Refining a nanobody against a DsrE/DsrF-like protein

The surface that this nanobody covers is made of an exposed strand, a neighboring helix and nearby loops, and it mixes backbone groups, hydrophobic side chains and charges. It belongs to a DsrE/DsrF-like family protein from Bacillales. All structures and binding changes described here are a computational model's predictions, not experimental observations.

Target sequence: MHIGIMITAAPGSASLFTAERLIRAVLARQWNISLFFMDNGVQAMNRFLPLLTDGQPPSSENRLQCIVCAHNCEERGIQISSEIKAGSQADWARIVNEAERVMVFG

Starting nanobody sequence: QVQLVESGGGLVQAGGSLRLSCAASGNILSIYTVGWYRQTPGSQRELVATIERDRRKPAGNTNYVDSVKGRFTISGDNAKNTVYLQMSSLKPEDTAVYYCNLRQIDDPTMWMSLYWGQGTQVTVSS

Predicted structure:
């Protein structure tokens, strides 16, 4: 199962809190996740990698893809972590085409 | 796929030392990160130390949680695909199940794969 999630909500929002809970649930099922951060959501890109280590079962395998809008990062002076792909809305279009389900948290 | 096996745990008196090993097998890429984590019953798993590995470079960056700085050392052996955690000056509060994990990124797609071992028990008696 492949789930695509777009994050446009800034840190501290209720929407982002809900997204965290969903990501944990998806990871617990060992499904594949693509995260796409754009607009104010680029400020949250580094919050979600630690979720991989919080509660995964022993001997688990997970696949995660994190992509961030590079233009929105440049506008805000934000450095992109080496584990996150610098991308664009073309990457979101690909995720929408590939994933079985997509959700947006703004 | 990647398998991780931790070993080297056991019972040791306070002030003593142990060396944990995390042996990795399977399809390991040239750039990856290994971390040691620990967990006590009823608590979340906490980070202990990480080491970034790049087979093309002599050394990788290491990081430690404050409570183990100066007492624990993380290192790697590329020839054996093994990462070590040397634990010295052990305290009873270091008692936990210790897990290693490995995360690696497939460069063209940036898909990250994350693998966990089964854990090894460390018990420090007072």
């Amino acid at each position: 199962m492949h789930i695509g999630i777009m994050i446009t909500a800034a840190p501290g929002s209720a929407s982002l809190f809900t997204a965290e809970r969903l990501i944990r649930a998806v990871l617990a099922r060992q499904w594949n996740i693509s995260l796409f951060f754009m607009d104010n959501g680029v400020q949250a890109m580094n919050r979600f990698l630690p979720l991989l280590t919080d509660g995964q079962p022993p001997s688990s395998e997970n696949r995660l893809q994190c992509i961030v809008c590079a233009h929105n990062c440049e506008e805000r002076g934000i450095q992109i972590s080496s584990e996150i792909k610098a991308g664009s809305q073309a990457d979101w279009a690909r995720i929408v085409n590939e994933a079985e389900r997509v959700m947006v948290f703004g | 796929q990647v398998q991780l096996v931790e070993s080297g745990g056991g019972l040791v008196q306070a002030g003593g030392s142990l060396r944990l090993s995390c042996a990795a097998s399977g399809n390991i890429l040239s750039i990856y990160t290994v971390g040691w984590y620990r967990q006590t019953p009823g608590s979340q798993r906490e980070l202990v130390a990480t080491i970034e590995r790049d087979r093309r470079k002599p050394a990788g960056n290491t990081n430690y949680v404050d409570s183990v700085k100066g007492r624990f050392t993380i290192s790697g052996d590329n020839a054996k695909n093994t990462v070590y955690l040397q634990m010295s000056s052990l305290k009873p509060e270091d008692t936990a199940v210790y897990y290693c994990n490995l995360r690696q990124i497939d460069d063209p797609t940036m898909w990250m794969s994350l693998y966990w071992g089964q854990g090894t028990q460390v018990t420090v008696s007072s």

Residues are numbered sequentially along each chain, not by an antibody scheme. The nanobody's third hypervariable loop, CDR3, lies along the target strand around Asn62 to Gln65 and also reaches target Glu83, while framework residues meet the helix and the loop after it. Each step is compared with the working design, the best one so far. Substituted residues always belong to the nanobody and sit in CDR3 unless noted.

The first step is Met110Gly + Met112Pro + Leu114Ala. Met110 rests against target Glu83 and Lys85. Met112 touches Glu83 and pairs its backbone with that of target Leu64, while Leu114 touches target Leu52 and pairs with the backbone of Asn62. Predicted affinity decreases sharply, and the model finds no reliable way to place the variant. Proline is a reasonable suspect, since it lacks the backbone NH used in strand pairing, but the three substitutions cannot be separated here.

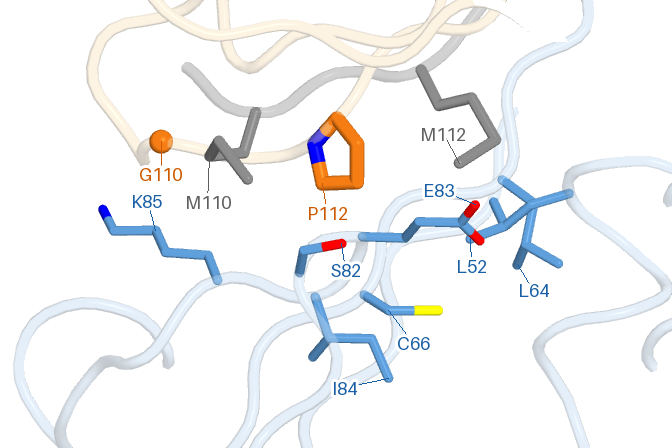
Met112Pro and Met110Gly near target Leu64, Glu83 and Lys85, with old side chains in gray, new ones in orange and target residues in blue. Each close-up shows one of several predicted models, with close polar atoms joined by dashes; the text counts only contacts that most of the models share.

Step two is Tyr115Leu alone, replacing a ring that lies against target Glu61. The variant comes out far behind in the prediction, with no dependable bound structure. Leucine is hydrophobic but has neither the flat face nor the hydroxyl of tyrosine, and either may matter here.

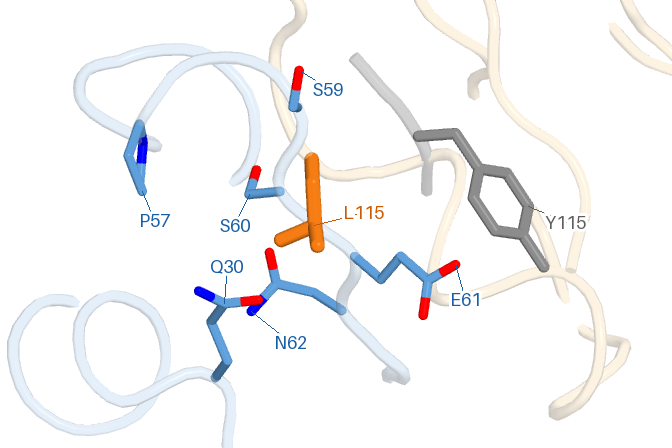
Tyr115Leu overlaid on the earlier pose, near target Ser60, Glu61 and Asn62.

Next comes Ser113Asp + Leu114Trp + Tyr115Val. Ser113 only grazes target Asn62 and Arg63, Leu114 meets Leu52 and the Asn62 backbone, and Tyr115 covers Glu61. Computed binding goes down steeply, and the placement becomes uncertain. Tryptophan may be too bulky beside the helix, although losing the tyrosine could be enough by itself.

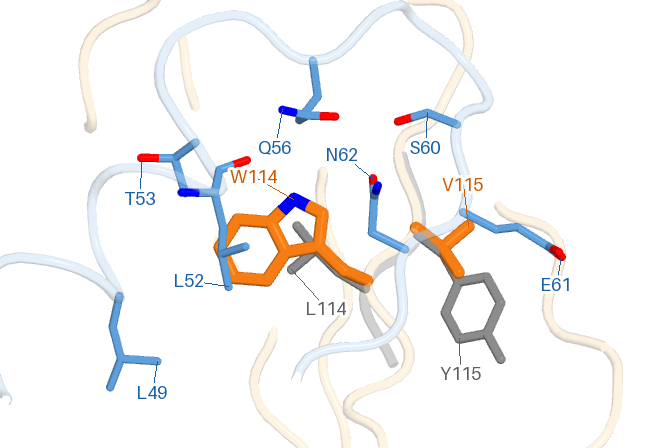
Leu114Trp and Tyr115Val overlaid on the earlier pose, near target Leu52, Glu61 and Asn62.

Step four tries Asn101Asp + Ser113Asn + Leu114Phe. Asn101 brushes target Thr53 and Ser113 brushes Asn62 and Arg63, so Leu114, on Leu52 and Asn62, has the only firm contacts of the three. This variant is less likely to bind, by the model, though the setback is smaller than the earlier ones. No trustworthy pose shows whether the added charge, the larger ring or the asparagine is responsible.

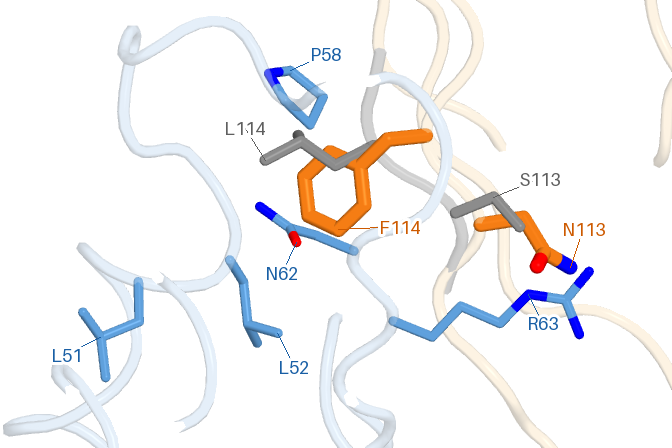
Leu114Phe and Ser113Asn near target Leu52, Asn62 and Arg63.

In step five, Arg103Ile replaces a side chain that lies against target Glu83 and forms a salt bridge with it. The substitution is expected to hurt badly, and the model cannot settle on a complex. A short hydrophobic side chain offers nothing to a carboxylate, so the missing charge pair is the likely cause.

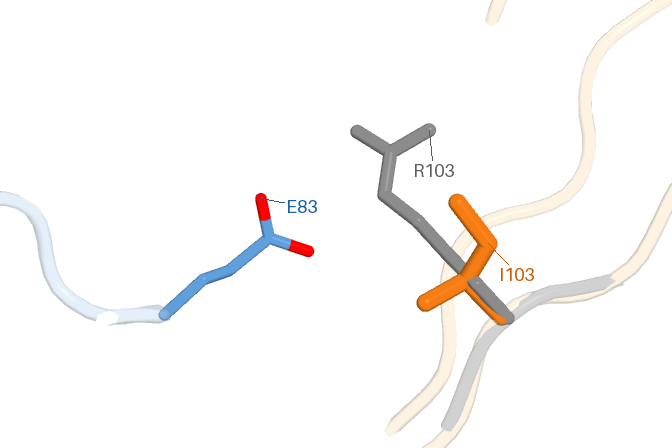
Arg103Ile overlaid on the earlier pose, beside target Glu83.

Step six, Arg103Tyr, exchanges the same partner of target Glu83 for a large side chain that can donate a hydrogen bond. Predicted affinity again decreases greatly, without a convincing pose. Together, the two replacements suggest that size and polarity do not make up for arginine's positive charge and reach.

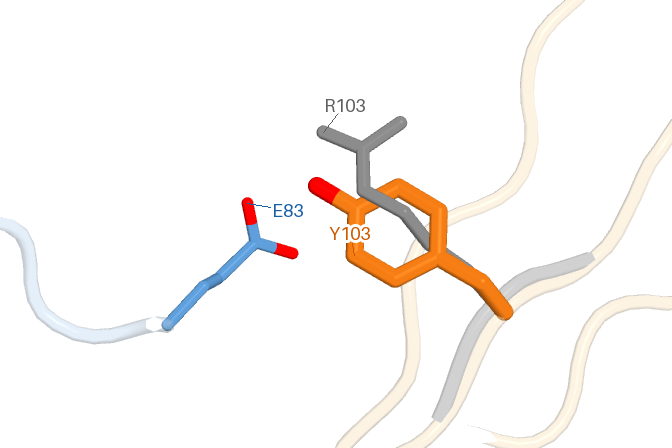
Arg103Tyr overlaid on the earlier pose, beside target Glu83.

Thr109Ser + Ser113Thr + Tyr115Leu is the seventh step. Thr109 hydrogen-bonds through its backbone to target Gln65, Ser113 sits lightly by Asn62 and Arg63, and Tyr115 lies on Glu61. In the prediction, the trio falls far behind and has no well-defined position. Tyr115Leu does similar damage alone, so little can be learned about the two conservative exchanges.

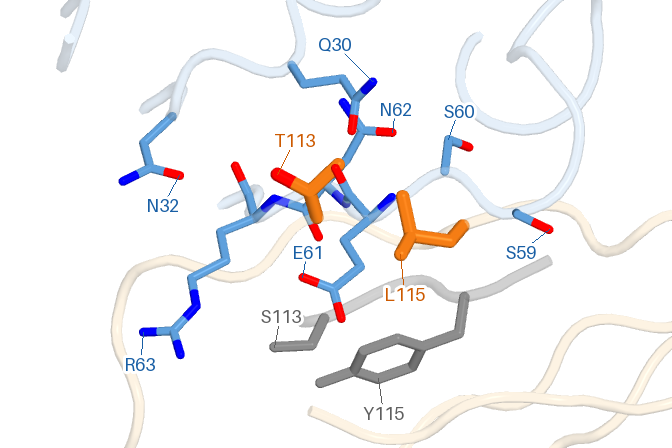
Tyr115Leu and Ser113Thr overlaid on the earlier pose, near target Glu61, Asn62 and Arg63.

Step eight combines Ile105Lys + Met110Phe + Tyr115Leu. Ile105 touches target Glu83, Met110 spans Glu83 and Lys85, and Tyr115 meets Glu61. By the model, the variant is much less likely to bind, and its docking is unresolved. A lysine could in principle pair with Glu83, but any such benefit may be hidden by Tyr115Leu.

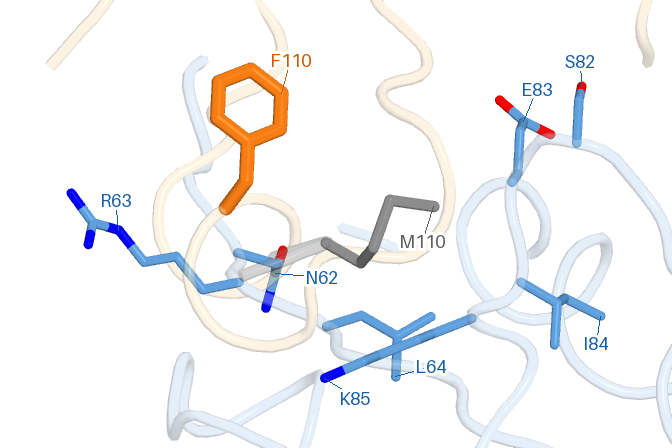
Met110Phe overlaid on the earlier pose, near target Glu83, Ile84 and Lys85.

Step nine is Ile105Phe, which puts an aromatic ring in place of the branched side chain touching target Glu83. Computed binding goes up, and this variant becomes the working design. Phe105 still lies on Glu83, perhaps covering the nonpolar part of that side chain more broadly.

The surrounding contacts shift too. Nanobody Thr33 gains a hydrogen bond to Glu83, and framework Trp116 takes over from Arg45 in bonding to the backbone of target Gln56. Nanobody Tyr99 leaves target Pro58, Met112 leaves Glu83, and nanobody Glu52 comes close to the like charge of Glu83. The predicted gain may therefore reflect a resettled interface as much as the ring itself.

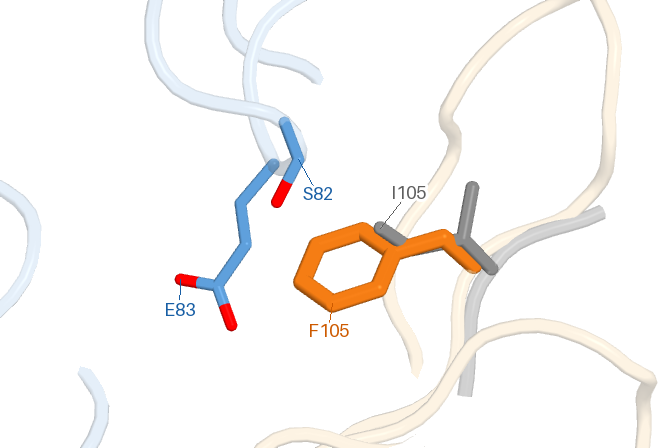
Ile105Phe beside target Ser82 and Glu83.

With Phe105 in place, step ten tests Glu52Trp + Met112Gly + Ser113Arg. Glu52, in CDR2, is the acid near target Glu83. Met112 now both rests on Leu64 and pairs with its backbone, and Ser113 skims Arg63. The combination is expected to hurt severely and yields no credible pose. Any relief of charge repulsion may be outweighed by losing the methionine side chain, adding a bulky tryptophan or placing one arginine beside another.

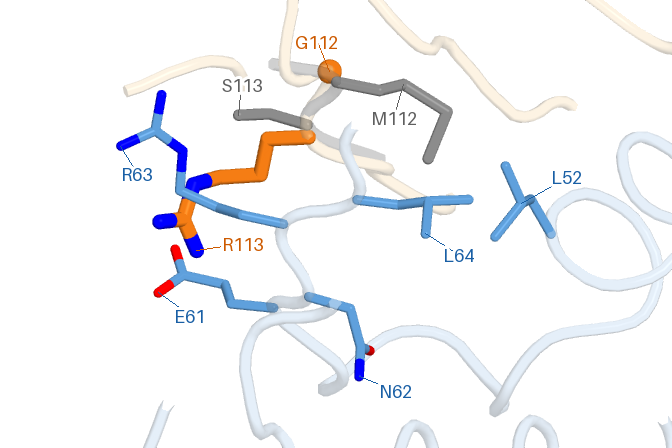
Met112Gly and Ser113Arg overlaid on the earlier pose, near target Arg63 and Leu64.

Step eleven returns to Tyr115Leu, now in a working design where the tyrosine has no steady contact with the target. Predicted affinity still decreases sharply, and the complex is poorly defined. The contacts do not explain this. One possibility is that the tyrosine supports the shape of CDR3 itself.

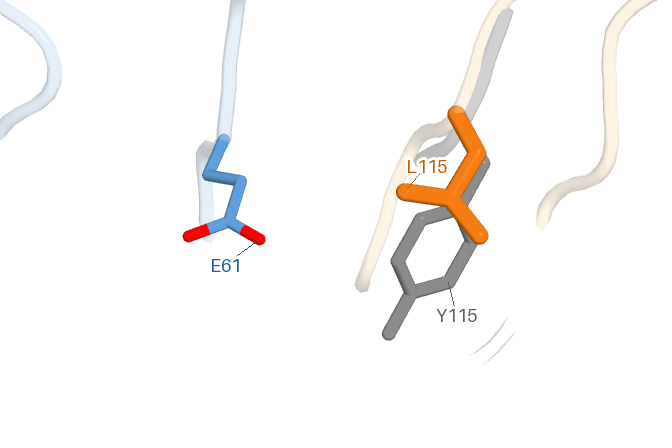
Tyr115Leu overlaid on the earlier pose, near target Glu61.

Step twelve repeats Arg103Ile, with the arginine now touching target Thr53 as well as bridging to Glu83. Computed binding goes far down, and no firm placement emerges. The salt bridge seems just as necessary with Phe105 nearby.

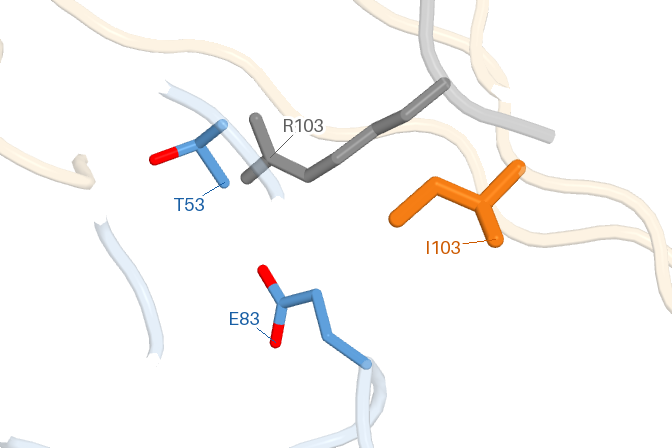
Arg103Ile near target Thr53 and Glu83.

Step thirteen is Pro108Ser + Met110Gly + Leu114Ala. Pro108 hardly reaches target Lys85, Met110 lies on Glu83 and Lys85, and Leu114 by now only grazes Leu52 and Ser60. The variant comes out far ahead in the prediction and is carried forward as the working design.

Ser108 remains at the margin, but Gly110 forms a backbone hydrogen bond with the backbone of target Cys66, and Ala114 does the same with Asn62. Phe105 extends onto target Ile84, and Met112 reaches Leu49 and Glu83. Nanobody Thr33 and Glu52 no longer engage Glu83, which costs a hydrogen bond but removes a repulsion, and Trp111 loses touch with target His2.

Smaller side chains and a more flexible loop plausibly let CDR3 pair along more of the target strand, though no single substitution can take the credit. Met110Gly and Leu114Ala also appear in the first step, which adds to the suspicion of Met112Pro there. That is not proof, because positions 105 and 108 differ too.

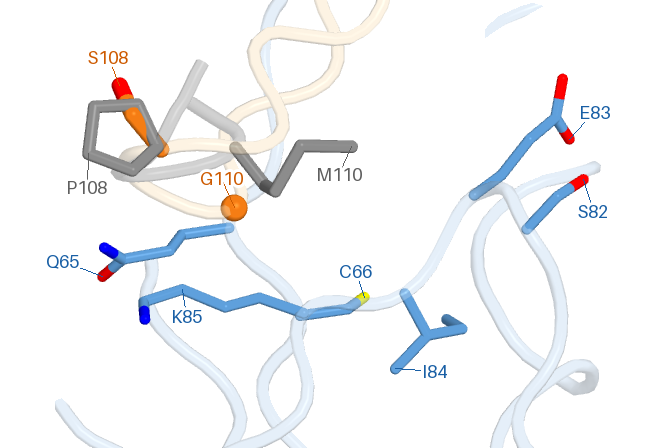
Met110Gly and Pro108Ser near target Gln65, Cys66 and Lys85.

Step fourteen introduces Phe105Tyr + Gly110Glu + Ala114His. Phe105 covers target Ser82, Glu83 and Ile84, while Gly110 and Ala114 pair with the backbones of Cys66 and Asn62. The model rates this variant much less likely to bind and gives it no secure pose. Larger side chains may obstruct the close backbone pairing, and the glutamate brings a negative charge toward Glu83.

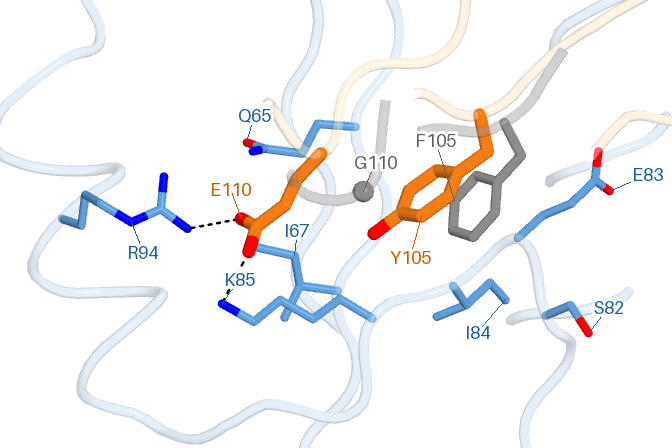
Gly110Glu and Phe105Tyr near target Gln65, Glu83, Ile84 and Lys85.

Arg103His + Phe105Tyr + Met112Tyr makes up step fifteen. Arg103 touches target Thr53 and bridges to Glu83, and Phe105 covers Ser82 to Ile84. Met112 fits among Leu49, Leu52 and Glu83 while pairing with Leu64. A large decrease in predicted affinity follows, with the binding geometry left in doubt. Histidine is shorter than arginine and mostly uncharged, so a lost salt bridge would fit the earlier results, although either tyrosine could also crowd its site.

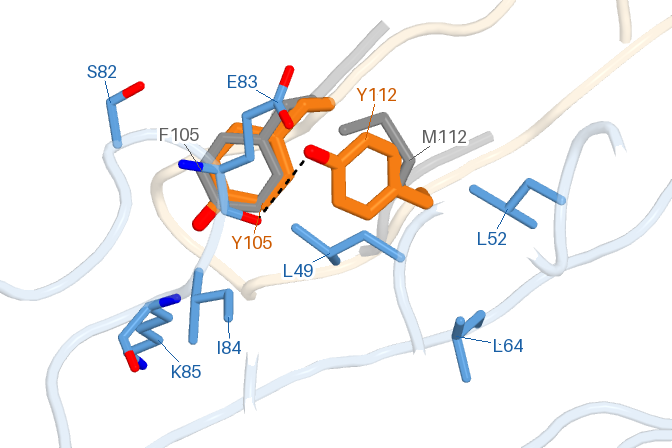
Met112Tyr and Phe105Tyr near target Leu49, Leu52, Glu83 and Ile84.

Step sixteen is Ser108Ala + Ser113Phe + Tyr115His. The serines make only glancing contact, Ser108 with target Lys85 and Ser113 with Asn62 and Arg63, while Tyr115 again lies on Glu61. Computed binding goes down by a wide margin.

This variant does have a readable pose. Ala108 stays peripheral, Phe113 rests on Arg63, and His115 keeps the Glu61 contact. In the framework, Tyr37, Arg45 and Tyr99 gain contacts with target Thr53, Gly55 and Pro57 respectively, but Trp116 loses its backbone hydrogen bond to Ser60. That bond or Tyr115 may be worth more than the added contacts.

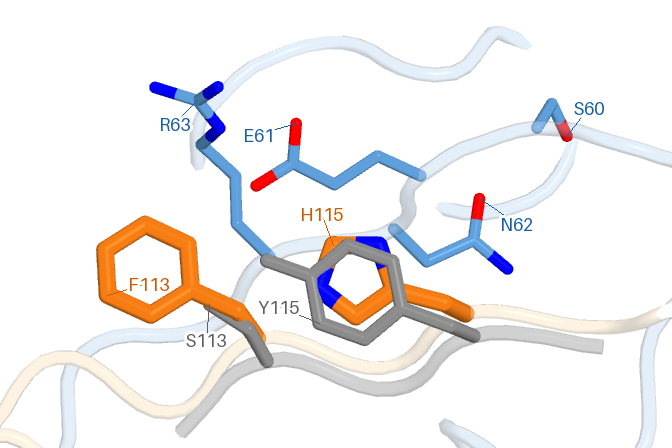
Ser113Phe and Tyr115His near target Glu61, Asn62 and Arg63.

The best design overall is the one from step thirteen, carrying Ile105Phe + Pro108Ser + Met110Gly + Leu114Ala. It is predicted to bind far better than the starting nanobody, with moderate confidence in the modelled interface.

Final nanobody sequence: QVQLVESGGGLVQAGGSLRLSCAASGNILSIYTVGWYRQTPGSQRELVATIERDRRKPAGNTNYVDSVKGRFTISGDNAKNTVYLQMSSLKPEDTAVYYCNLRQFDDSTGWMSAYWGQGTQVTVSS

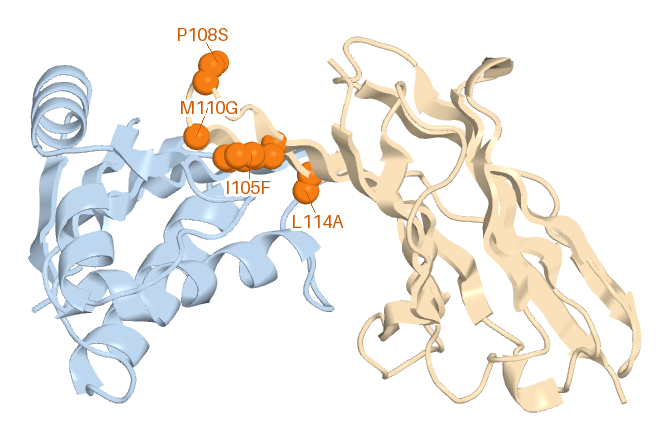
The whole final complex, with the target in pale blue, the nanobody in pale orange and the side chains that differ from the start as orange spheres.

On this target, the predictions favor a binder that runs its backbone along the exposed strand and adjoining loop. Nanobody positions 110, 112, 114 and 116 pair with target Cys66, Leu64, Asn62 and Ser60, and the backbone of Thr109 bonds to Gln65. Small residues at 110 and 114 suit this arrangement, at least together with Ser108 and Phe105.

The favored side chains are an arginine at 103 to pair with target Glu83, a phenylalanine at 105 over Ser82 to Ile84, and a flexible, hydrophobic methionine at 112 against Leu49 and Leu52. Trp111 lies across target Asn32, Ile33 and Arg63 to Gln65, and Trp116 covers Thr53 and Pro57, though neither tryptophan is tested by substitution.

The predictions argue most clearly against removing the charge at 103 or replacing Tyr115 with leucine. With less certainty, because the evidence comes from combined substitutions, they also disfavor proline or glycine at 112 and bulky side chains at 110 and 114.